# Shaping a minibinder for a glycosyltransferase-like protein

The target is a glycosyltransferase 2-like domain-containing protein from Hyphomicrobiales bacteria. The binding site spans an exposed strand, neighboring loops and a helical patch. A 70-residue minibinder meets it with its second and third helices and the loop between them.

Target sequence: MLDADDEWYPDKLQRQFDRITSLREAGRDVSKLMVCGNIHHVDLDKGTERVKNFYVGYGEAGYGLARVLKGDNTPISQLAIMQTAFKRQIGDFDPALKRAQDWDYLIRFFRLGGWIEFLPSPPLAIFNFARGGRDADVVRSCMMAVIDKHLEAYTEAGVDPDAVRVSVQGYIDSFKEDFAS

Starting binder sequence: MNMTNEEFAALIARFRAELAGRDEPFLKEARLHLNDLKYQLKQRRKGNPMEYDEAAVEASVERIRELLAQ

Every structure and binding outcome here comes from computation, not from experiment. Each variant is compared with the working design, meaning the best one up to that point.

## The target's strand and the loop beyond it

Binder Asp36, on helix 2, forms a salt bridge with target Arg50, rests against Arg50 and Val51, and hydrogen-bonds to Asn53. Would Asp36→Asn make a stronger or a weaker candidate for binding?

Result: Neither; it is predicted to be about equivalent, and Asp stays. Asn36 holds only a hydrogen bond to target Arg50, which suggests that the negative charge is dispensable.

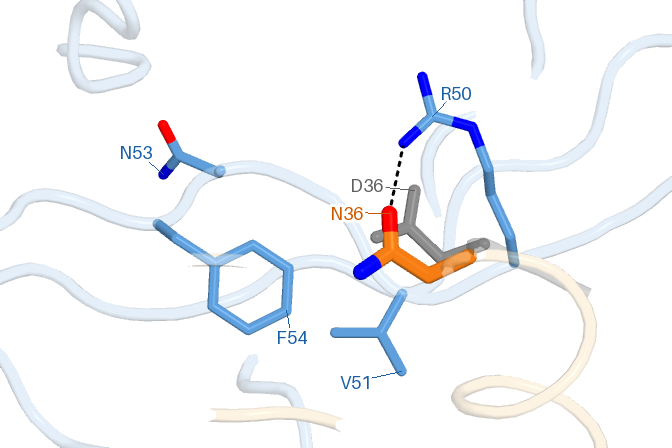
Asp36→Asn beside target Arg50, Val51 and Asn53, with the old side chain in gray, the new one in orange and target residues in blue. The close-ups each come from a single predicted structure, whose polar contacts are dashed; the discussion ignores those that don't recur across predictions.

Binder Ala56, on helix 3, lies against target Asn53 and hydrogen-bonds to it through its own backbone. Is Ala56→Ser an upgrade or a downgrade for binding?

Result: A predicted upgrade, and Ser56 enters the working design. Serine stays against target Asn53 and bonds to it through its side chain. A small polar group probably suits this amide neighbor, even though binder Asp36 loses touch with target Val51, and binder Met50 with target Gly71.

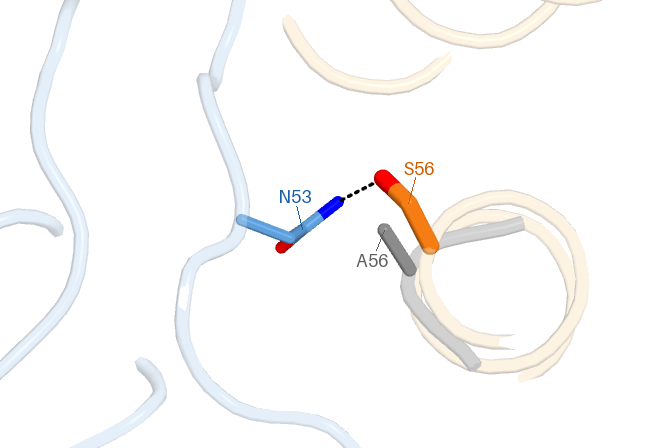
Ala56→Ser beside target Asn53.

Binder Asn35, on helix 2, hydrogen-bonds to the backbone of target Glu49 and leans on Arg50. Can Asn35→His be regarded as beneficial for engaging the target?

Result: No, it is computed to be detrimental and is dropped. Histidine keeps both interactions, so the local contacts do not explain the loss. Farther off, binder Asp53 gains a salt bridge with target Arg67 but also approaches the like-charged Asp72.

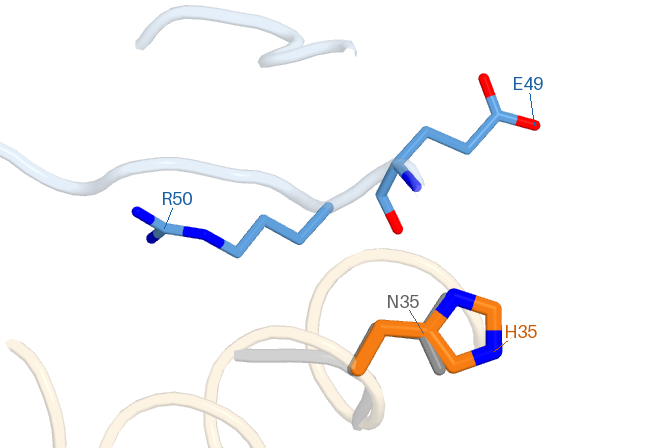
Asn35→His beside target Glu49 and Arg50.

With Ser56 in place, binder Asp36 still pairs with target Arg50 and hydrogen-bonds to Asn53. How is binding affected by Asp36→Asn in this setting?

Result: Hardly at all, by prediction, so the working design stands. Asn36 hydrogen-bonds to target Arg50 and sits against both it and Val51, perhaps offsetting the lost salt bridge and Asn53 bond.

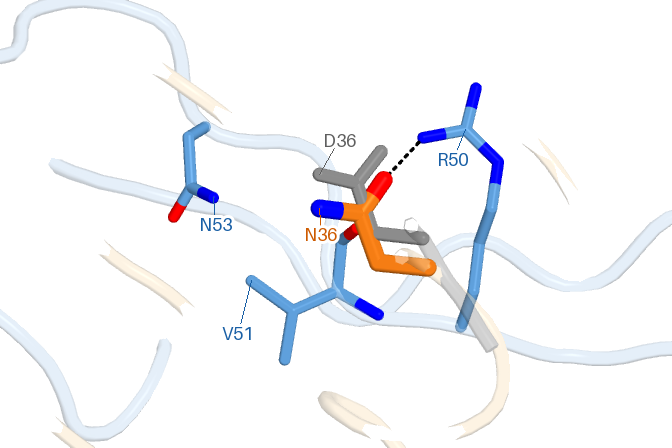
Asp36→Asn near target Arg50, Val51 and Asn53.

## Across the helical patch and the strand

Binder Lys46, on helix 2, forms a salt bridge with target Asp178. Met50, in the binder's loop, nestles against target Ser167, Val168 and Tyr171, while binder Ser56 bonds to target Asn53. Would Lys46→Phe/Met50→Phe/Ser56→Gln give a stronger or a weaker candidate?

Result: A far weaker one, the modelling suggests, and it is set aside. Phe46 touches target Ser174 but cannot form the salt bridge. Phe50 trades target Val168 for Gly71, and Gln56 bonds with target Asn53 and reaches Phe54. A rigid ring may fit the patch less well than flexible methionine, but no single change can be blamed.

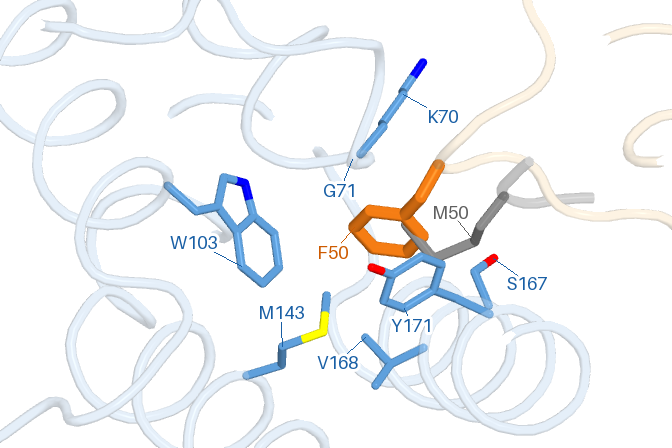
Met50→Phe among target Gly71, Met143, Ser167, Val168 and Tyr171.

On binder helix 2, His33 touches target Val51 and Asp36 engages target Arg50 and Asn53. Ala55, on helix 3, has no lasting contact. Is His33→Gln/Asp36→Asn/Ala55→Gly an upgrade or a downgrade?

Result: An upgrade in computed binding, and all three changes are carried forward. Gln33 keeps target Val51 and adds hydrogen bonds to Asn53 and Ser121. Asn36 bonds to target Arg50 and touches Val51, while Gly55 only grazes target Val56.

Elsewhere, binder Met50, Glu51 and Asp53 pick up target Gly71, Phe175 and Asn73, respectively, and binder Lys42 no longer crowds the target's Lys46. Binder Lys46 loses its salt bridge, and Ser56 its side-chain hydrogen bond. Glutamine's new bonds are a plausible source of the gain, since Asp36→Asn alone is neutral, but neither Gln33 nor Gly55 is tested separately.

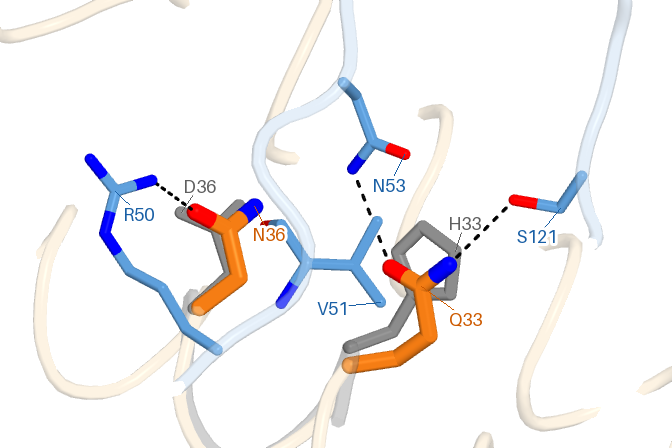
His33→Gln and Asp36→Asn with target Arg50, Val51, Asn53 and Ser121.

Along binder helix 2, Tyr39 lies against target Arg50, Gln40 just brushes that arginine, and Lys46 now bonds to the backbone of target Ser174. Can Tyr39→Trp/Gln40→Lys/Lys46→Arg be considered beneficial?

Result: No, it is predicted to harm binding and is not kept. Trp39 stays on target Arg50, Lys40 finds no stable partner, and Arg46 forms salt bridges with target Glu177 and Asp178. Meanwhile binder Glu51 loses target Phe175, and binder Lys42 again nears the target's Lys46. These costs may outweigh the new charge pairs, though the changes cannot be judged individually.

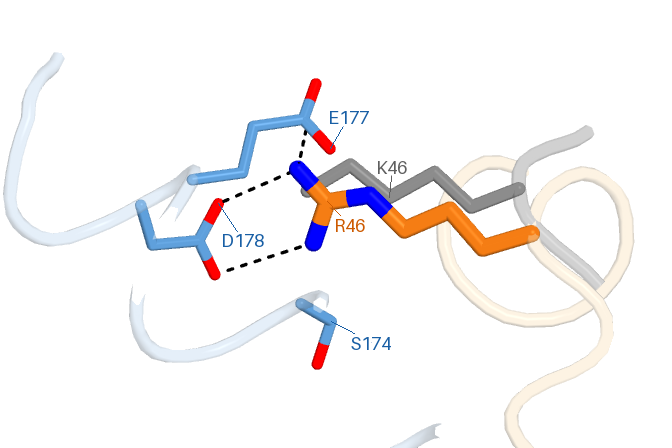
Lys46→Arg beside target Ser174, Glu177 and Asp178.

## Around target Arg50 and Asn53

On binder helix 3, Ala59 touches target Asn53, Ser60 hydrogen-bonds to it, and Glu66 makes no consistent contact. How is binding affected by Ala59→Phe/Ser60→Asn/Glu66→Arg?

Result: Very negatively, according to the prediction, and the variant is discarded. Phe59 reaches target Pro120 as well as Asn53, but Asn60 gives up the hydrogen bond and Arg66 remains unengaged. Binder Gln33 also loses its bond to target Ser121. The added bulk may disturb the close polar fit around target Asn53.

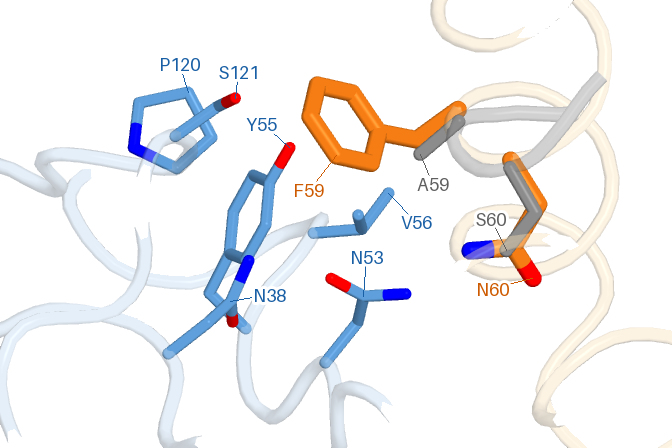
Ala59→Phe and Ser60→Asn near target Asn53, Pro120 and Ser121.

Binder Gln33 touches target Val51 and bonds to Asn53 and Ser121. Binder Lys42 skims the target's Lys46, and the backbone of binder Ser56 bonds to target Asn53. Would Gln33→Trp/Lys42→Glu/Ser56→Gln be a stronger or a weaker candidate?

Result: Weaker, as modelled, so the working design is unchanged. Trp33 covers target Val51 and Asn53 without glutamine's hydrogen bonds. Glu42 forms no lasting salt bridge, and Gln56 bonds to the backbone of target Asn53. Binder Leu32 loses its packing against target Val51, and binder Asp53 its bond to target Asn73, hinting that the larger side chains unsettle their neighbors.

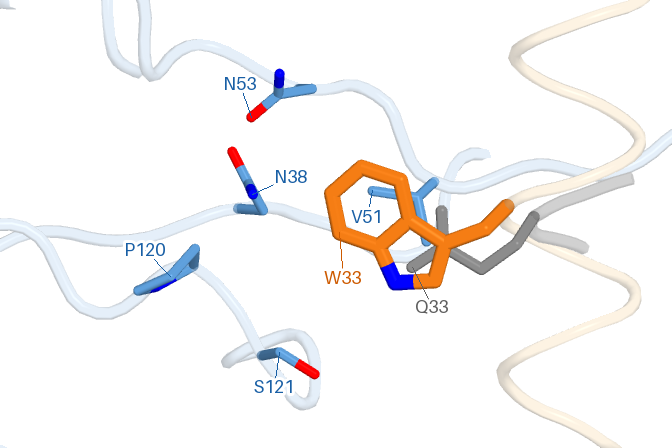
Gln33→Trp beside target Val51, Asn53 and Ser121.

The side chain of binder Tyr39 rests on target Arg50. For binding, is Tyr39→Gly an upgrade or a downgrade?

Result: A large predicted downgrade, and tyrosine stays. Glycine has no lasting target contact, and more distant interactions disappear too, including the bond from binder Glu29 to target Ser121. An aromatic ring offers arginine a broad surface, which probably matters here. Glycine may also destabilize the helix.

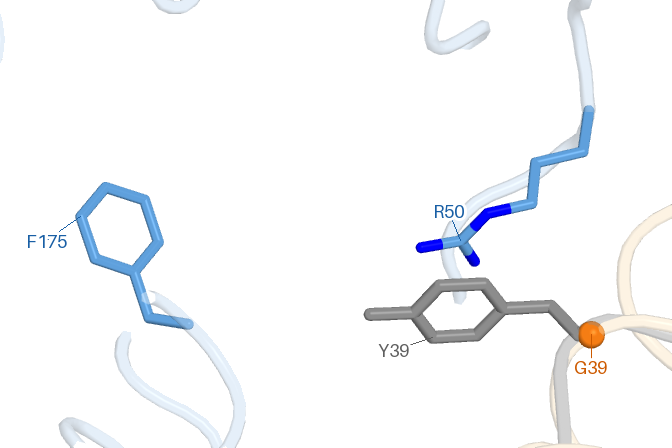
Tyr39→Gly with target Arg50 and Phe175.

Binder Ser56 holds target Asn53 through a backbone hydrogen bond. Can Ser56→Leu be regarded as beneficial?

Result: No, it is computed to be strongly detrimental, and serine is retained. Leucine presses against target Asn53 and Asn73 without that bond, and binder Asp53 loses its own bond to Asn73. This polar spot seems to prefer a small residue, which would also fit the poorer showing of both variants containing Gln56.

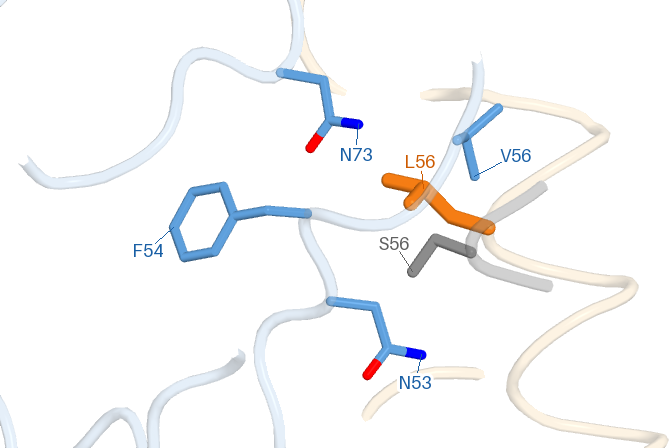
Ser56→Leu among target Asn53, Phe54, Val56 and Asn73.

## The aromatic rings of the helical patch

Glu51, in the binder's loop, lies along target Tyr171 and Phe175. How is binding affected by Glu51→Asp?

Result: Negatively, in the model, so Glu51 remains. Aspartate leaves both rings and only brushes target Ser174. Because the charge is the same, glutamate's extra carbon probably supplies the reach and surface needed to meet them.

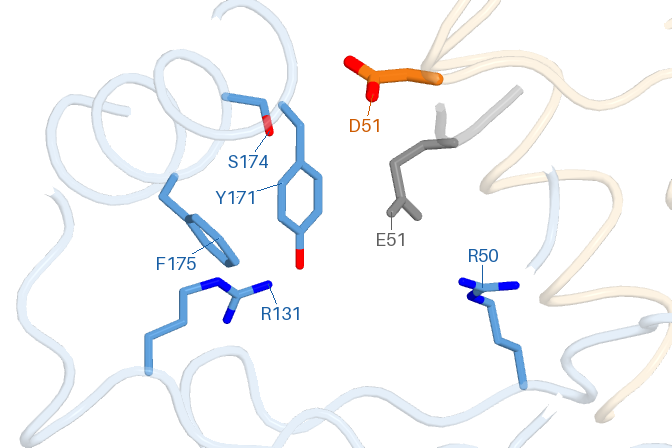
Glu51→Asp near target Tyr171, Ser174 and Phe175.

## The loop around target Ser121

Binder Glu29, on helix 2, hydrogen-bonds to target Ser121 and rests against Pro122 and Pro123. Would Glu29→Asp make a stronger or a weaker candidate?

Result: It is expected to be weaker and is not adopted. Asp29 makes only glancing contact with those residues, and the hydrogen bond is gone. The shorter acid appears unable to span the gap.

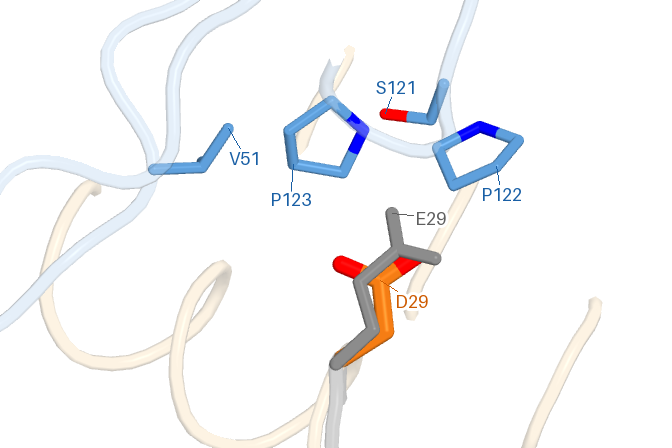
Glu29→Asp beside target Ser121, Pro122 and Pro123.

Binder Arg63, on helix 3, leans against target Ser121. Is Arg63→Asn an upgrade or a downgrade?

Result: Neither; predicted binding moves sideways, and arginine is kept. Asn63 scarcely reaches target Ser121, binder Gln33 loses its bond to that serine, and binder Glu29 exchanges the target prolines for Val51. Arginine's length and charge therefore seem inessential.

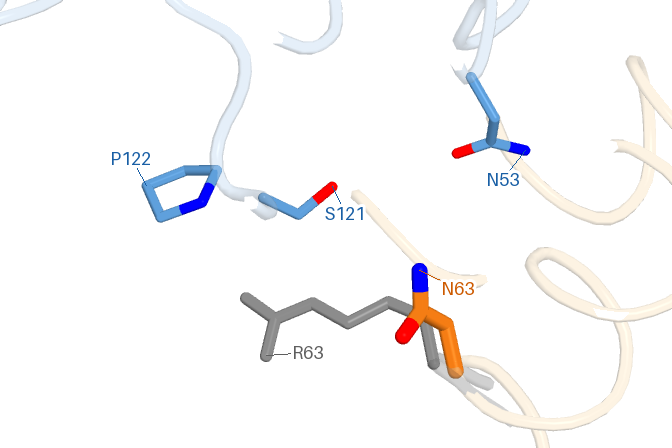
Arg63→Asn with target Asn53, Ser121 and Pro122.

Starting again from binder Arg63 against target Ser121, can Arg63→Leu be considered beneficial?

Result: No, it is predicted to be highly detrimental and is rejected. Leucine still touches target Ser121, but binder Gln33 loses its bond there, binder Asn36 leaves target Val51, and binder Lys42 nears the target's Lys46. The Gln33 bond also vanishes with the tolerated Asn63, so that alone cannot explain the drop. The position may simply favor a polar side chain.

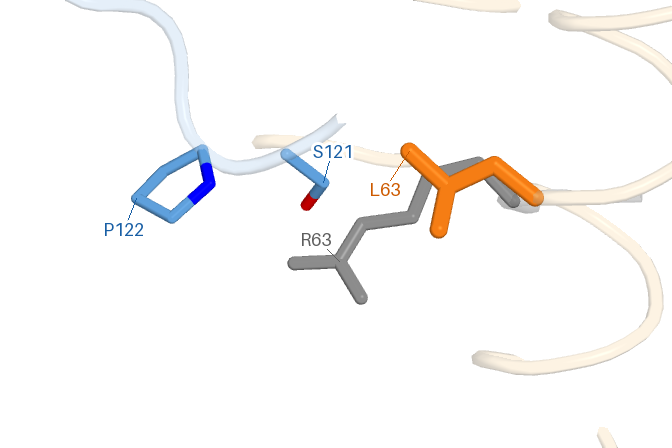
Arg63→Leu beside target Ser121 and Pro122.

## The whole interface

The best design overall carries His33→Gln/Asp36→Asn/Ala55→Gly/Ala56→Ser. It is predicted to bind far better than the starting design, and its interface is modelled with confidence.

Final binder sequence: MNMTNEEFAALIARFRAELAGRDEPFLKEARLQLNNLKYQLKQRRKGNPMEYDEGSVEASVERIRELLAQ

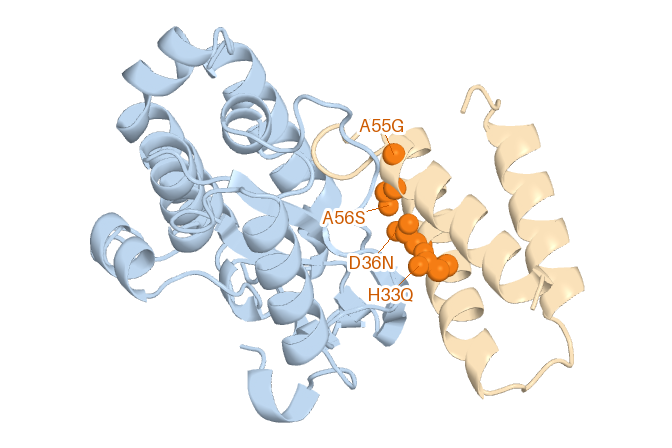
The final complex, with the target in pale blue, the binder in pale orange and the side chains that differ from the start as orange spheres.

What does this target want from a binder? Along its strand, the predictions favor an aromatic residue at binder position 39, where tyrosine supports target Arg50, and asparagine over histidine at 35. Position 36 accepts either Asp or Asn. Binder Leu32, never varied, packs into the strand region and shares a backbone hydrogen bond with target Val51.

Around target Asn53 and Ser121, the favored surface is compact and largely polar. Serine is the preferred residue tried at binder position 56, and a polar side chain suits 63. Binder Gln33, Ala59 and Ser60 belong to the same network, though the evidence for them comes from combined changes.

Reach appears to matter at binder positions 29 and 51, where glutamate meets the target's prolines and aromatic rings better than aspartate does. Binder Met50 supplies a flexible hydrophobic contact with the helical patch.

The predictions argue against shortening those glutamates, stripping the side chain from 39, placing leucine at 56 or 63, or crowding target Asn53 with bulky groups. They also give no reason to pursue extra salt bridges at the expense of existing packing and hydrogen bonds.